# Mutating a nanobody against a Bacteroidota NUDIX domain-containing protein

Target, the NUDIX domain-containing protein (possibly one domain of it): MKYIDCVGLIVVENRELMLAFSKNKNAWYLPGGKVDAGETPLQAMQREIREELNMDLPADSLHWYYHITAPAFGENNVEMRQNCFLHQLRQTPQPSAEIGAVRFFSLETYRKEQHQVRGVLLAFEKLQQDGLVD

Starting nanobody: QVQLQESGGGLVQAGGSLRLSCAASGSDVSKGVVTWYRQAPGKQREWVATMIFDGTKYYASSVEGRFTLSRDNAKNTVYLQMNSLKPEDTAVYYCNLPDDGEEYWGQGTQVTVSS

Folding the sequences together gives this model.
């Protein structure tokens, strides 16, 4: 079993969760990615969002919220360990690199997508437990 | 080390009010997510209310309009003002705060509402 350390951004508006569409994986994920050698999770979160959504997020706008452990989507024997940070948008995300779109989902609309990523389903579960989504 | 301590519970007659406190040390309530849950004997834990770092507040439909969240940053404390209490509000109330890789819970405070 191989582990990868990742980060994920949680933005909730109108009780819906913001996800980013990965063109390579053909699926909607929490915006984020792997933590590089020598990075903290917070530094990785800032770097990934700059690369994927063209936003510069100050450290004090990123609030650790939850840790997700789940099988990595589309990978055999790989387990993702993901630190998730809450954030309130102050600018419009501009998808770039491998990200084709950004969209807000309810759990109901997410379950209608062709692929449902396990880590995203666990994020919805936690957010439901805390009353941030329906 | 992060620690949470709930207080303010007690016995009150239906229609009465109580103010619960969730006092934190080792973590800043104004930079996190503070959630109140409750659990009555023999029942599953139930979400009550959540305050996030920007001051946005969420309430369960069963308490909306009767319960109010507030925060005193100087005391590092989140409050749950509970008005118009009903016997069905009887439970142990817990606060929860995630911080830096872990979730922290208080030990709970008992609220008992007599009819």

Residues are numbered sequentially along each chain, not by an antibody scheme. All structures and binding effects described here were computed, not measured.

The site spanned target strands carrying His63, Trp64, Tyr65 and Leu86, a helix carrying Lys126, Gln129 and Asp130, and adjoining loops. The nanobody met it with all three binding loops (CDRs) and with framework residues Tyr37 and Trp47. Each mutant was built on and compared with the running best, initially the starting nanobody.

1. D99E+G101D changed two CDR3 residues that only grazed target Trp64. The mutant was inferior by the score and was dropped. Glu99 stayed just as peripheral, while Asp101 lay against target His67. That contact may not have repaid the extra negative charge or the loss of a flexible glycine.

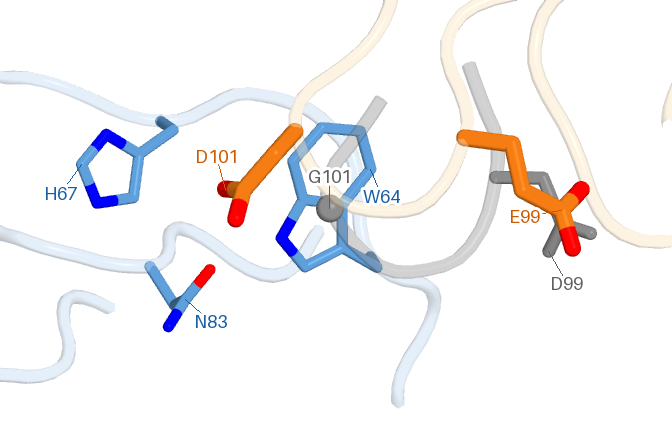
G101D and D99E near target Trp64, His67 and Asn83, with old side chains in gray, new ones in orange and target residues in blue. Each close-up shows one of several predicted models, with close polar atoms joined by dashes; the text counts only contacts that most of the models share.

2. T50K+D54T altered CDR2, where Thr50 hydrogen-bonded to the backbone of target Asp130 and touched Leu132, and Asp54 hydrogen-bonded to target Gln88. Predicted affinity decreased sharply, and the pair was discarded. No reliable binding pose emerged. A long, charged lysine may not fit where the small threonine sat, although either mutation could have been responsible.

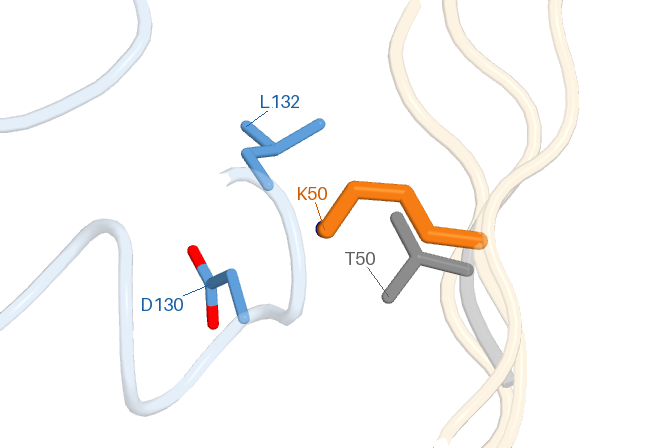
T50K beside target Asp130 and Leu132.

3. T35E+D54S replaced CDR1 Thr35, which brushed target Asp130, and Asp54, the partner of target Gln88. The pair was expected to hurt badly and was not kept. The nanobody could not be placed with confidence. Repulsion between Glu35 and target Asp130 is one plausible cause.

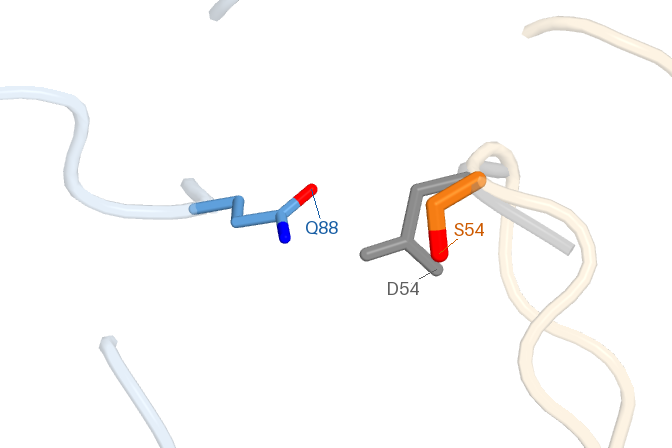
D54S near target Gln88, with the mutant laid onto the earlier design's pose.

4. K31R+F53T+D99Q involved all three CDRs. The Lys31 backbone hydrogen-bonded to target His63, Phe53 rested on target His63, Leu86, His87 and Gln88, and Asp99 skimmed target Trp64. Predicted affinity was essentially unchanged, so the running best stood. Arg31 kept the backbone bond and also leaned on His63, the only partner Thr53 retained. Nanobody Ile52 settled against target Leu132, perhaps helping to offset the lost ring.

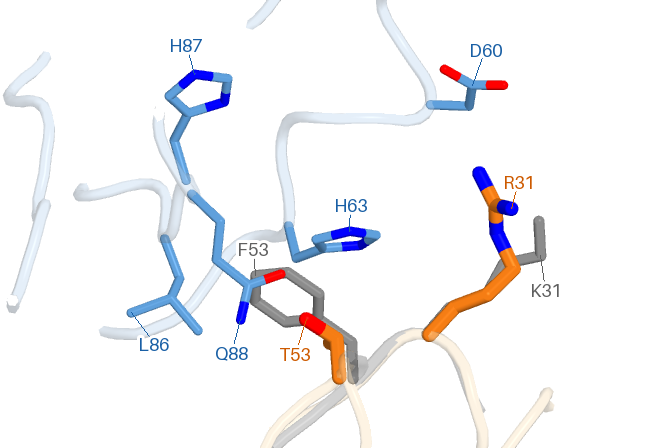
F53T and K31R with target Asp60, His63, Leu86, His87 and Gln88.

5. I52L+D100I+E102L changed CDR2 Ile52, in faint contact with target Leu132, and two CDR3 acids at the edge of target Trp64. This mutant was inferior by the score and was set aside. Leu52 pressed against Leu132, but Ile100 found no steady partner and Leu102 scarcely reached target Lys126. The hydrophobic CDR3 side chains were probably left exposed to water.

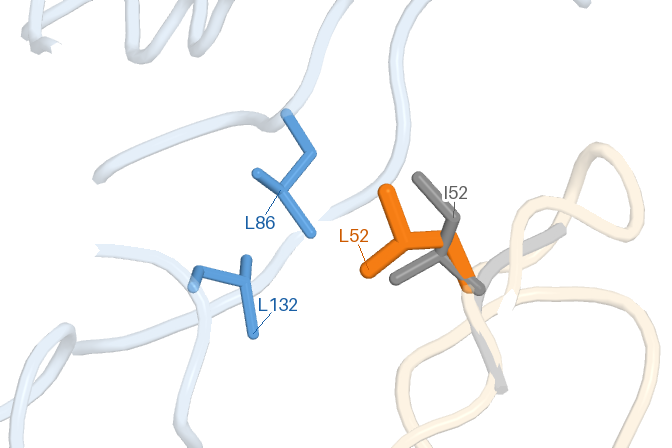
I52L near target Leu86 and Leu132.

6. V33Q+T35I+Y58D replaced CDR1 Val33, which sat against target Tyr65, Thr35, close to target Asp130, and CDR2 Tyr58, which covered target Leu132. Predicted affinity fell steeply, and the mutant was dropped. With no trustworthy pose, its contacts could not be read. Making two packing residues polar may have disrupted a hydrophobic patch.

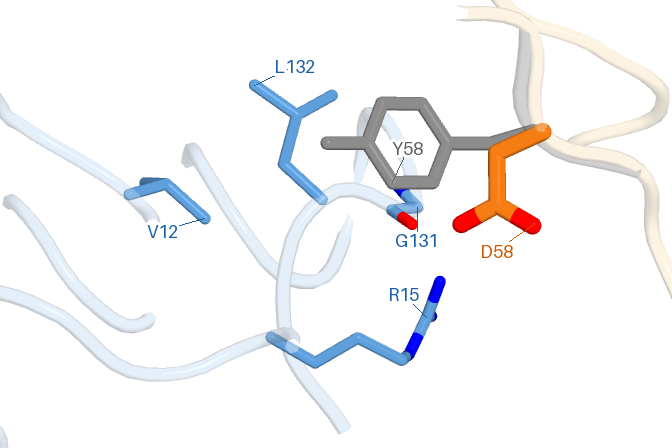
Y58D near target Val12, Arg15, Gly131 and Leu132, with the mutant laid onto the earlier design's pose.

7. D28T+K31R+V34M lay within CDR1. Of the three old residues, only Lys31 had a steady contact, its backbone bond to target His63. The score was about level, and nothing was carried forward. Arg31 kept that bond and reached target Asp60, while nanobody Tyr58 met target Arg15, apparently to little net effect. Thr28 and Met34 made no lasting contact.

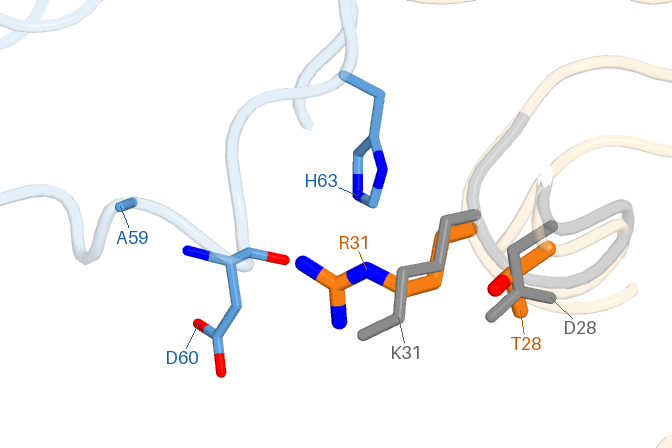
K31R and D28T with target Ala59, Asp60 and His63.

8. V29I+K31R+D99Q changed CDR1 Val29, which had no steady target contact, Lys31, bonded to target His63, and Asp99, on the fringe of target Trp64. Predicted affinity increased, making this the running best. Arg31 again added contact with target Asp60, while Ile29 and Gln99 behaved like their predecessors. The contacts do not explain the gain, and no single mutation can be credited, since K31R and D99Q had both appeared in neutral combinations.

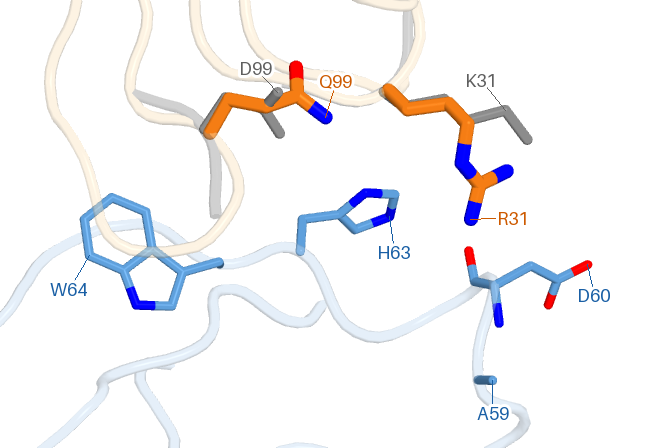
K31R and D99Q with target Ala59, Asp60, His63 and Trp64.

9. P98R+E102Y replaced CDR3 Pro98, nestled against target Trp64 and Tyr65, and Glu102, which hardly touched Trp64. The mutant was far inferior by the score and was discarded. Its pose was uncertain. Proline's compact ring probably suited the aromatic surface and shaped the loop as arginine could not, though Tyr102 may have contributed.

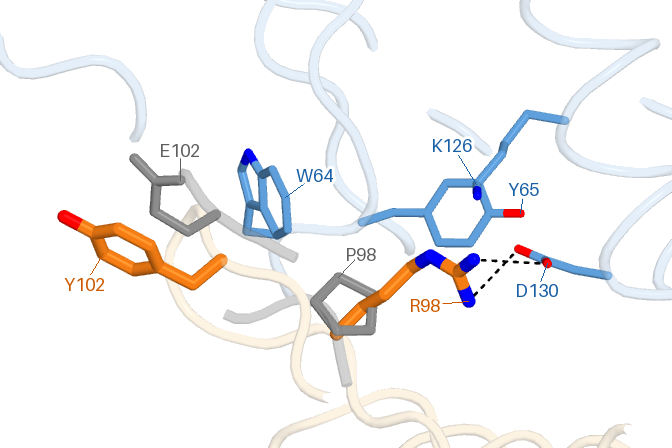
P98R and E102Y with target Trp64, Tyr65, Lys126 and Asp130.

10. G55D+K57E added negative charge at two CDR2 positions without steady target contacts. The pair was expected to make little difference, and the running best was retained. Neither new acid engaged the target, which suggests that these positions faced solvent and tolerated the charge.

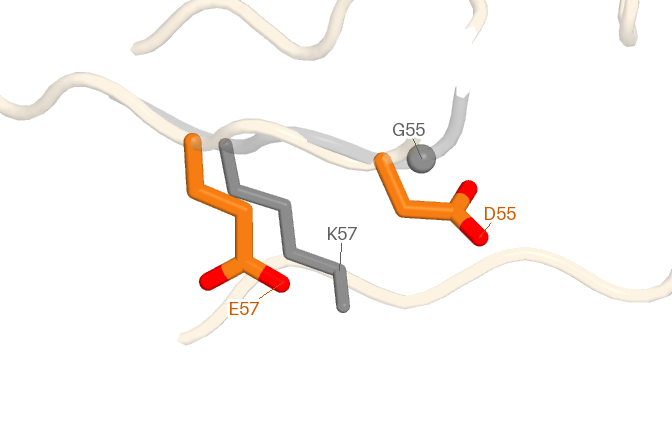
G55D and K57E, with no target residue close enough to be drawn.

11. D54E+G55D lengthened Asp54, which hydrogen-bonded to target Gln88, and replaced the noncontacting Gly55. The mutant was superior by the score and became the running best. Neither new residue held a target contact, and the backbone bond from Arg31 to target His63 was lost. However, nanobody Val33 and Ile52 now met target Leu86, and Tyr58 met target Arg15. A small shift in seating may have traded hydrogen bonds for better packing.

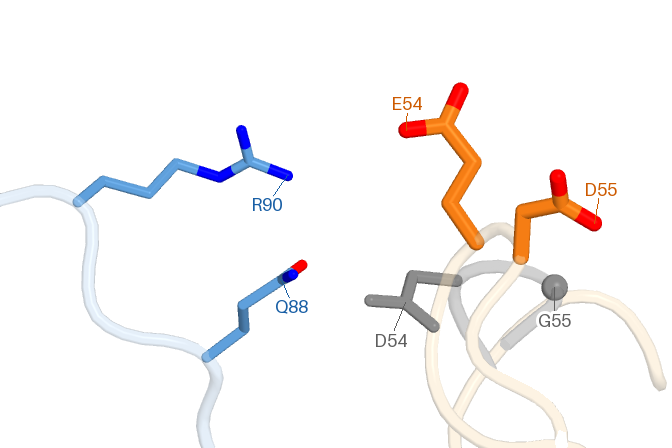
D54E and G55D near target Gln88 and Arg90.

12. I52M+D100T changed Ile52, now bridging target Leu86 and Leu132, and Asp100, which brushed target Trp64. Predicted affinity decreased, so neither mutation was kept. Met52 touched only Leu132, and Thr100 remained marginal. Branched isoleucine may have fitted between the two leucines better than flexible methionine.

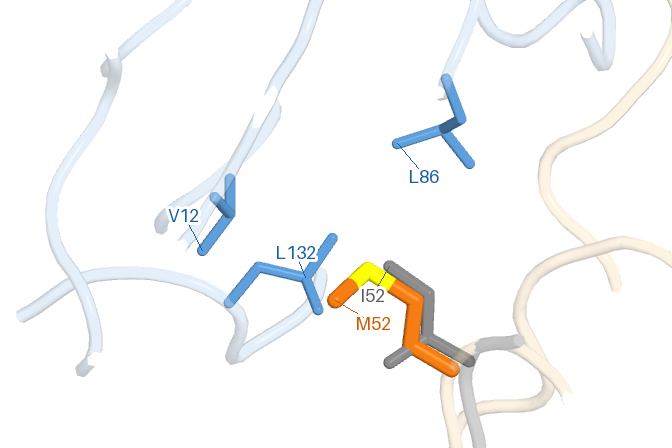
I52M with target Val12, Leu86 and Leu132.

13. G32E+I52L replaced CDR1 Gly32, which grazed target His63, and Ile52, between target Leu86 and Leu132. The pair was expected to hurt greatly and was rejected. Leu52 lost Leu86, and Glu32 gained nothing. Nanobody Arg31 recovered its backbone bond to target His63, but Val33 left target Tyr65 and Tyr37 lost its bond to the backbone of target Gln129. Such scattered losses suggest that the whole nanobody had shifted.

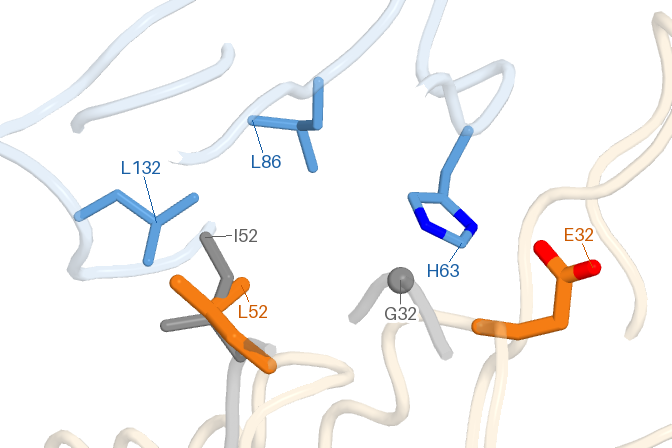
I52L and G32E with target His63, Leu86 and Leu132.

14. D28N+R31A changed Asp28, which had no steady partner, and Arg31, which by now hydrogen-bonded to the backbone of target Asp60 and lay against His63. The pair was expected to help and was carried forward. Ala31 formed the backbone bond to target His63, while Asn28 stayed out of contact. A backbone bond needs no long side chain, so alanine may have served with less crowding, although D28N could also have mattered.

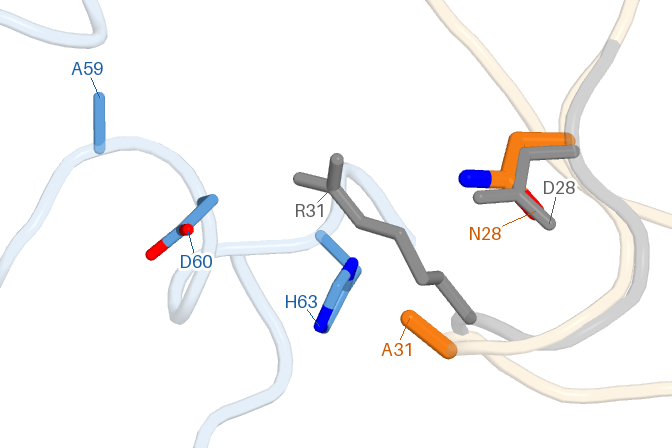
R31A and D28N with target Ala59, Asp60 and His63.

15. A31K+E54D restored two starting residues, replacing Ala31, bonded to target His63, and the noncontacting Glu54. Predicted affinity decreased greatly, and the running best stood. Lys31 kept the backbone bond and Asp54 regained its hydrogen bond to target Gln88, but nanobody Val33 lost target Leu86. As in mutant 11, packing around Leu86 seemed to matter more than the Gln88 bond.

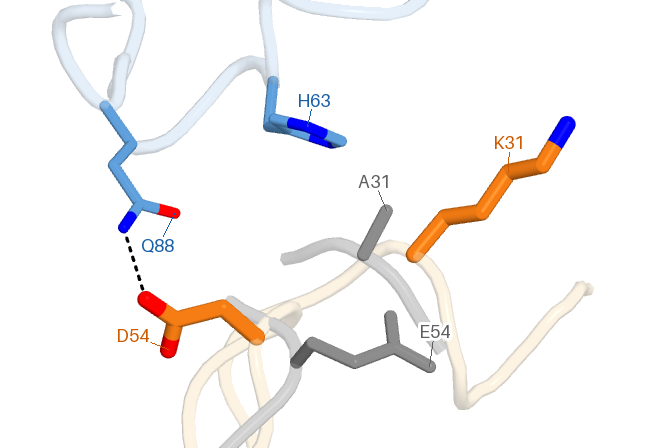
A31K and E54D with target His63 and Gln88.

16. Y58D+E103D replaced Tyr58, lying across target Arg15 and Leu132, and CDR3 Glu103, salt-bridged to target Lys126. The mutant was much inferior by the score and was dropped. Asp58 formed a salt bridge with target Arg15 but gave up Leu132, while the shorter Asp103 lost target Lys126 and merely brushed Trp64. One new charge pair apparently could not replace both the aromatic packing and the old bridge.

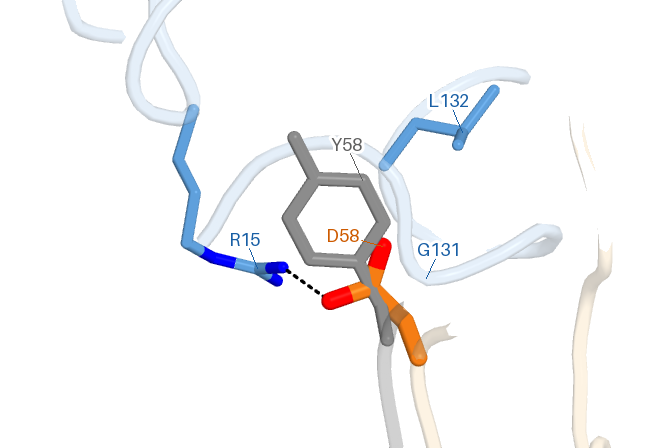
Y58D with target Arg15, Gly131 and Leu132.

17. D100F+G101I put hydrophobic side chains at two CDR3 positions that skimmed target Trp64. Predicted affinity dropped sharply, and the pair was not kept. Phe100 lay against target Pro41 and Trp64, while Ile101 stayed marginal. The contacts alone do not explain the loss, but the loop may have needed glycine's flexibility, as in mutant 1.

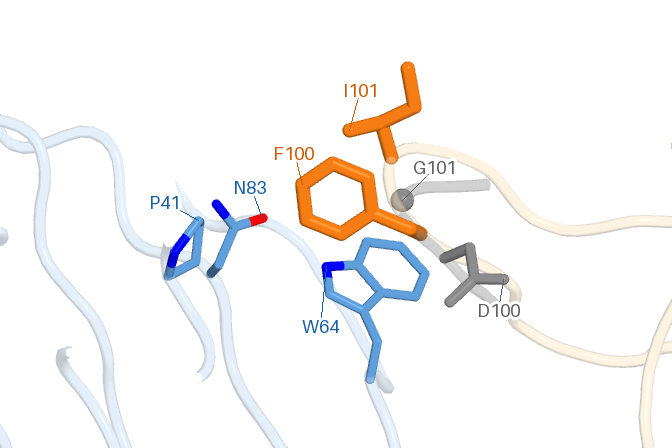
D100F and G101I with target Pro41, Trp64 and Asn83.

The overall best was mutant 14, which carried D28N+V29I+K31A+D54E+G55D+D99Q relative to the start. It was far superior to the starting nanobody by the score, and its interface was predicted with confidence.

Final nanobody: QVQLQESGGGLVQAGGSLRLSCAASGSNISAGVVTWYRQAPGKQREWVATMIFEDTKYYASSVEGRFTLSRDNAKNTVYLQMNSLKPEDTAVYYCNLPQDGEEYWGQGTQVTVSS

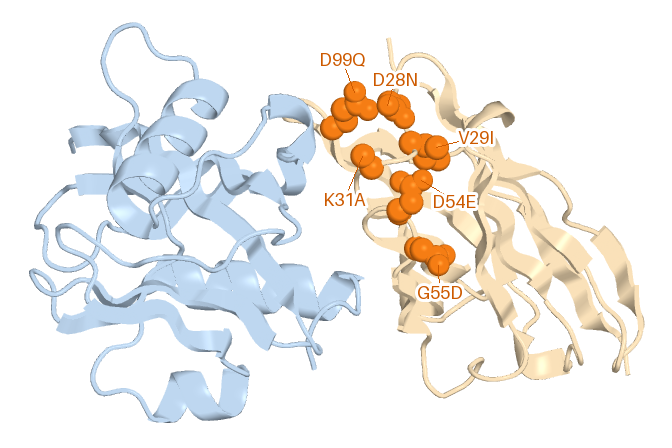
The final complex, with the target in pale blue, the nanobody in pale orange and side chains that differ from the start as orange spheres.

The predictions favored a binder that covered target Tyr65, Leu86 and Leu132 with well-fitted nonpolar groups: branched Val33 and Ile52, aromatic Tyr58 and compact Pro98, which also met target Trp64. Nanobody Phe53 added broad packing, although threonine was tolerated there in one combination. Nanobody Tyr37, Trp47 and the small Thr50 supplied hydrogen bonds around target Gln129 and Asp130, though the first two were never varied. Glu103 provided an acid long enough to reach target Lys126, and alanine sufficed at position 31 for the backbone bond to target His63.

The predictions disfavored combinations that put charges at nanobody positions 32, 35, 50, 58 or 98, replaced Ile52 or Gly101, or added hydrophobic bulk at positions 100 to 102. Because mutations always came in groups, these individual preferences remain inferences. Overall, close packing over the target's two leucines appeared to be worth more than an extra hydrogen bond or salt bridge.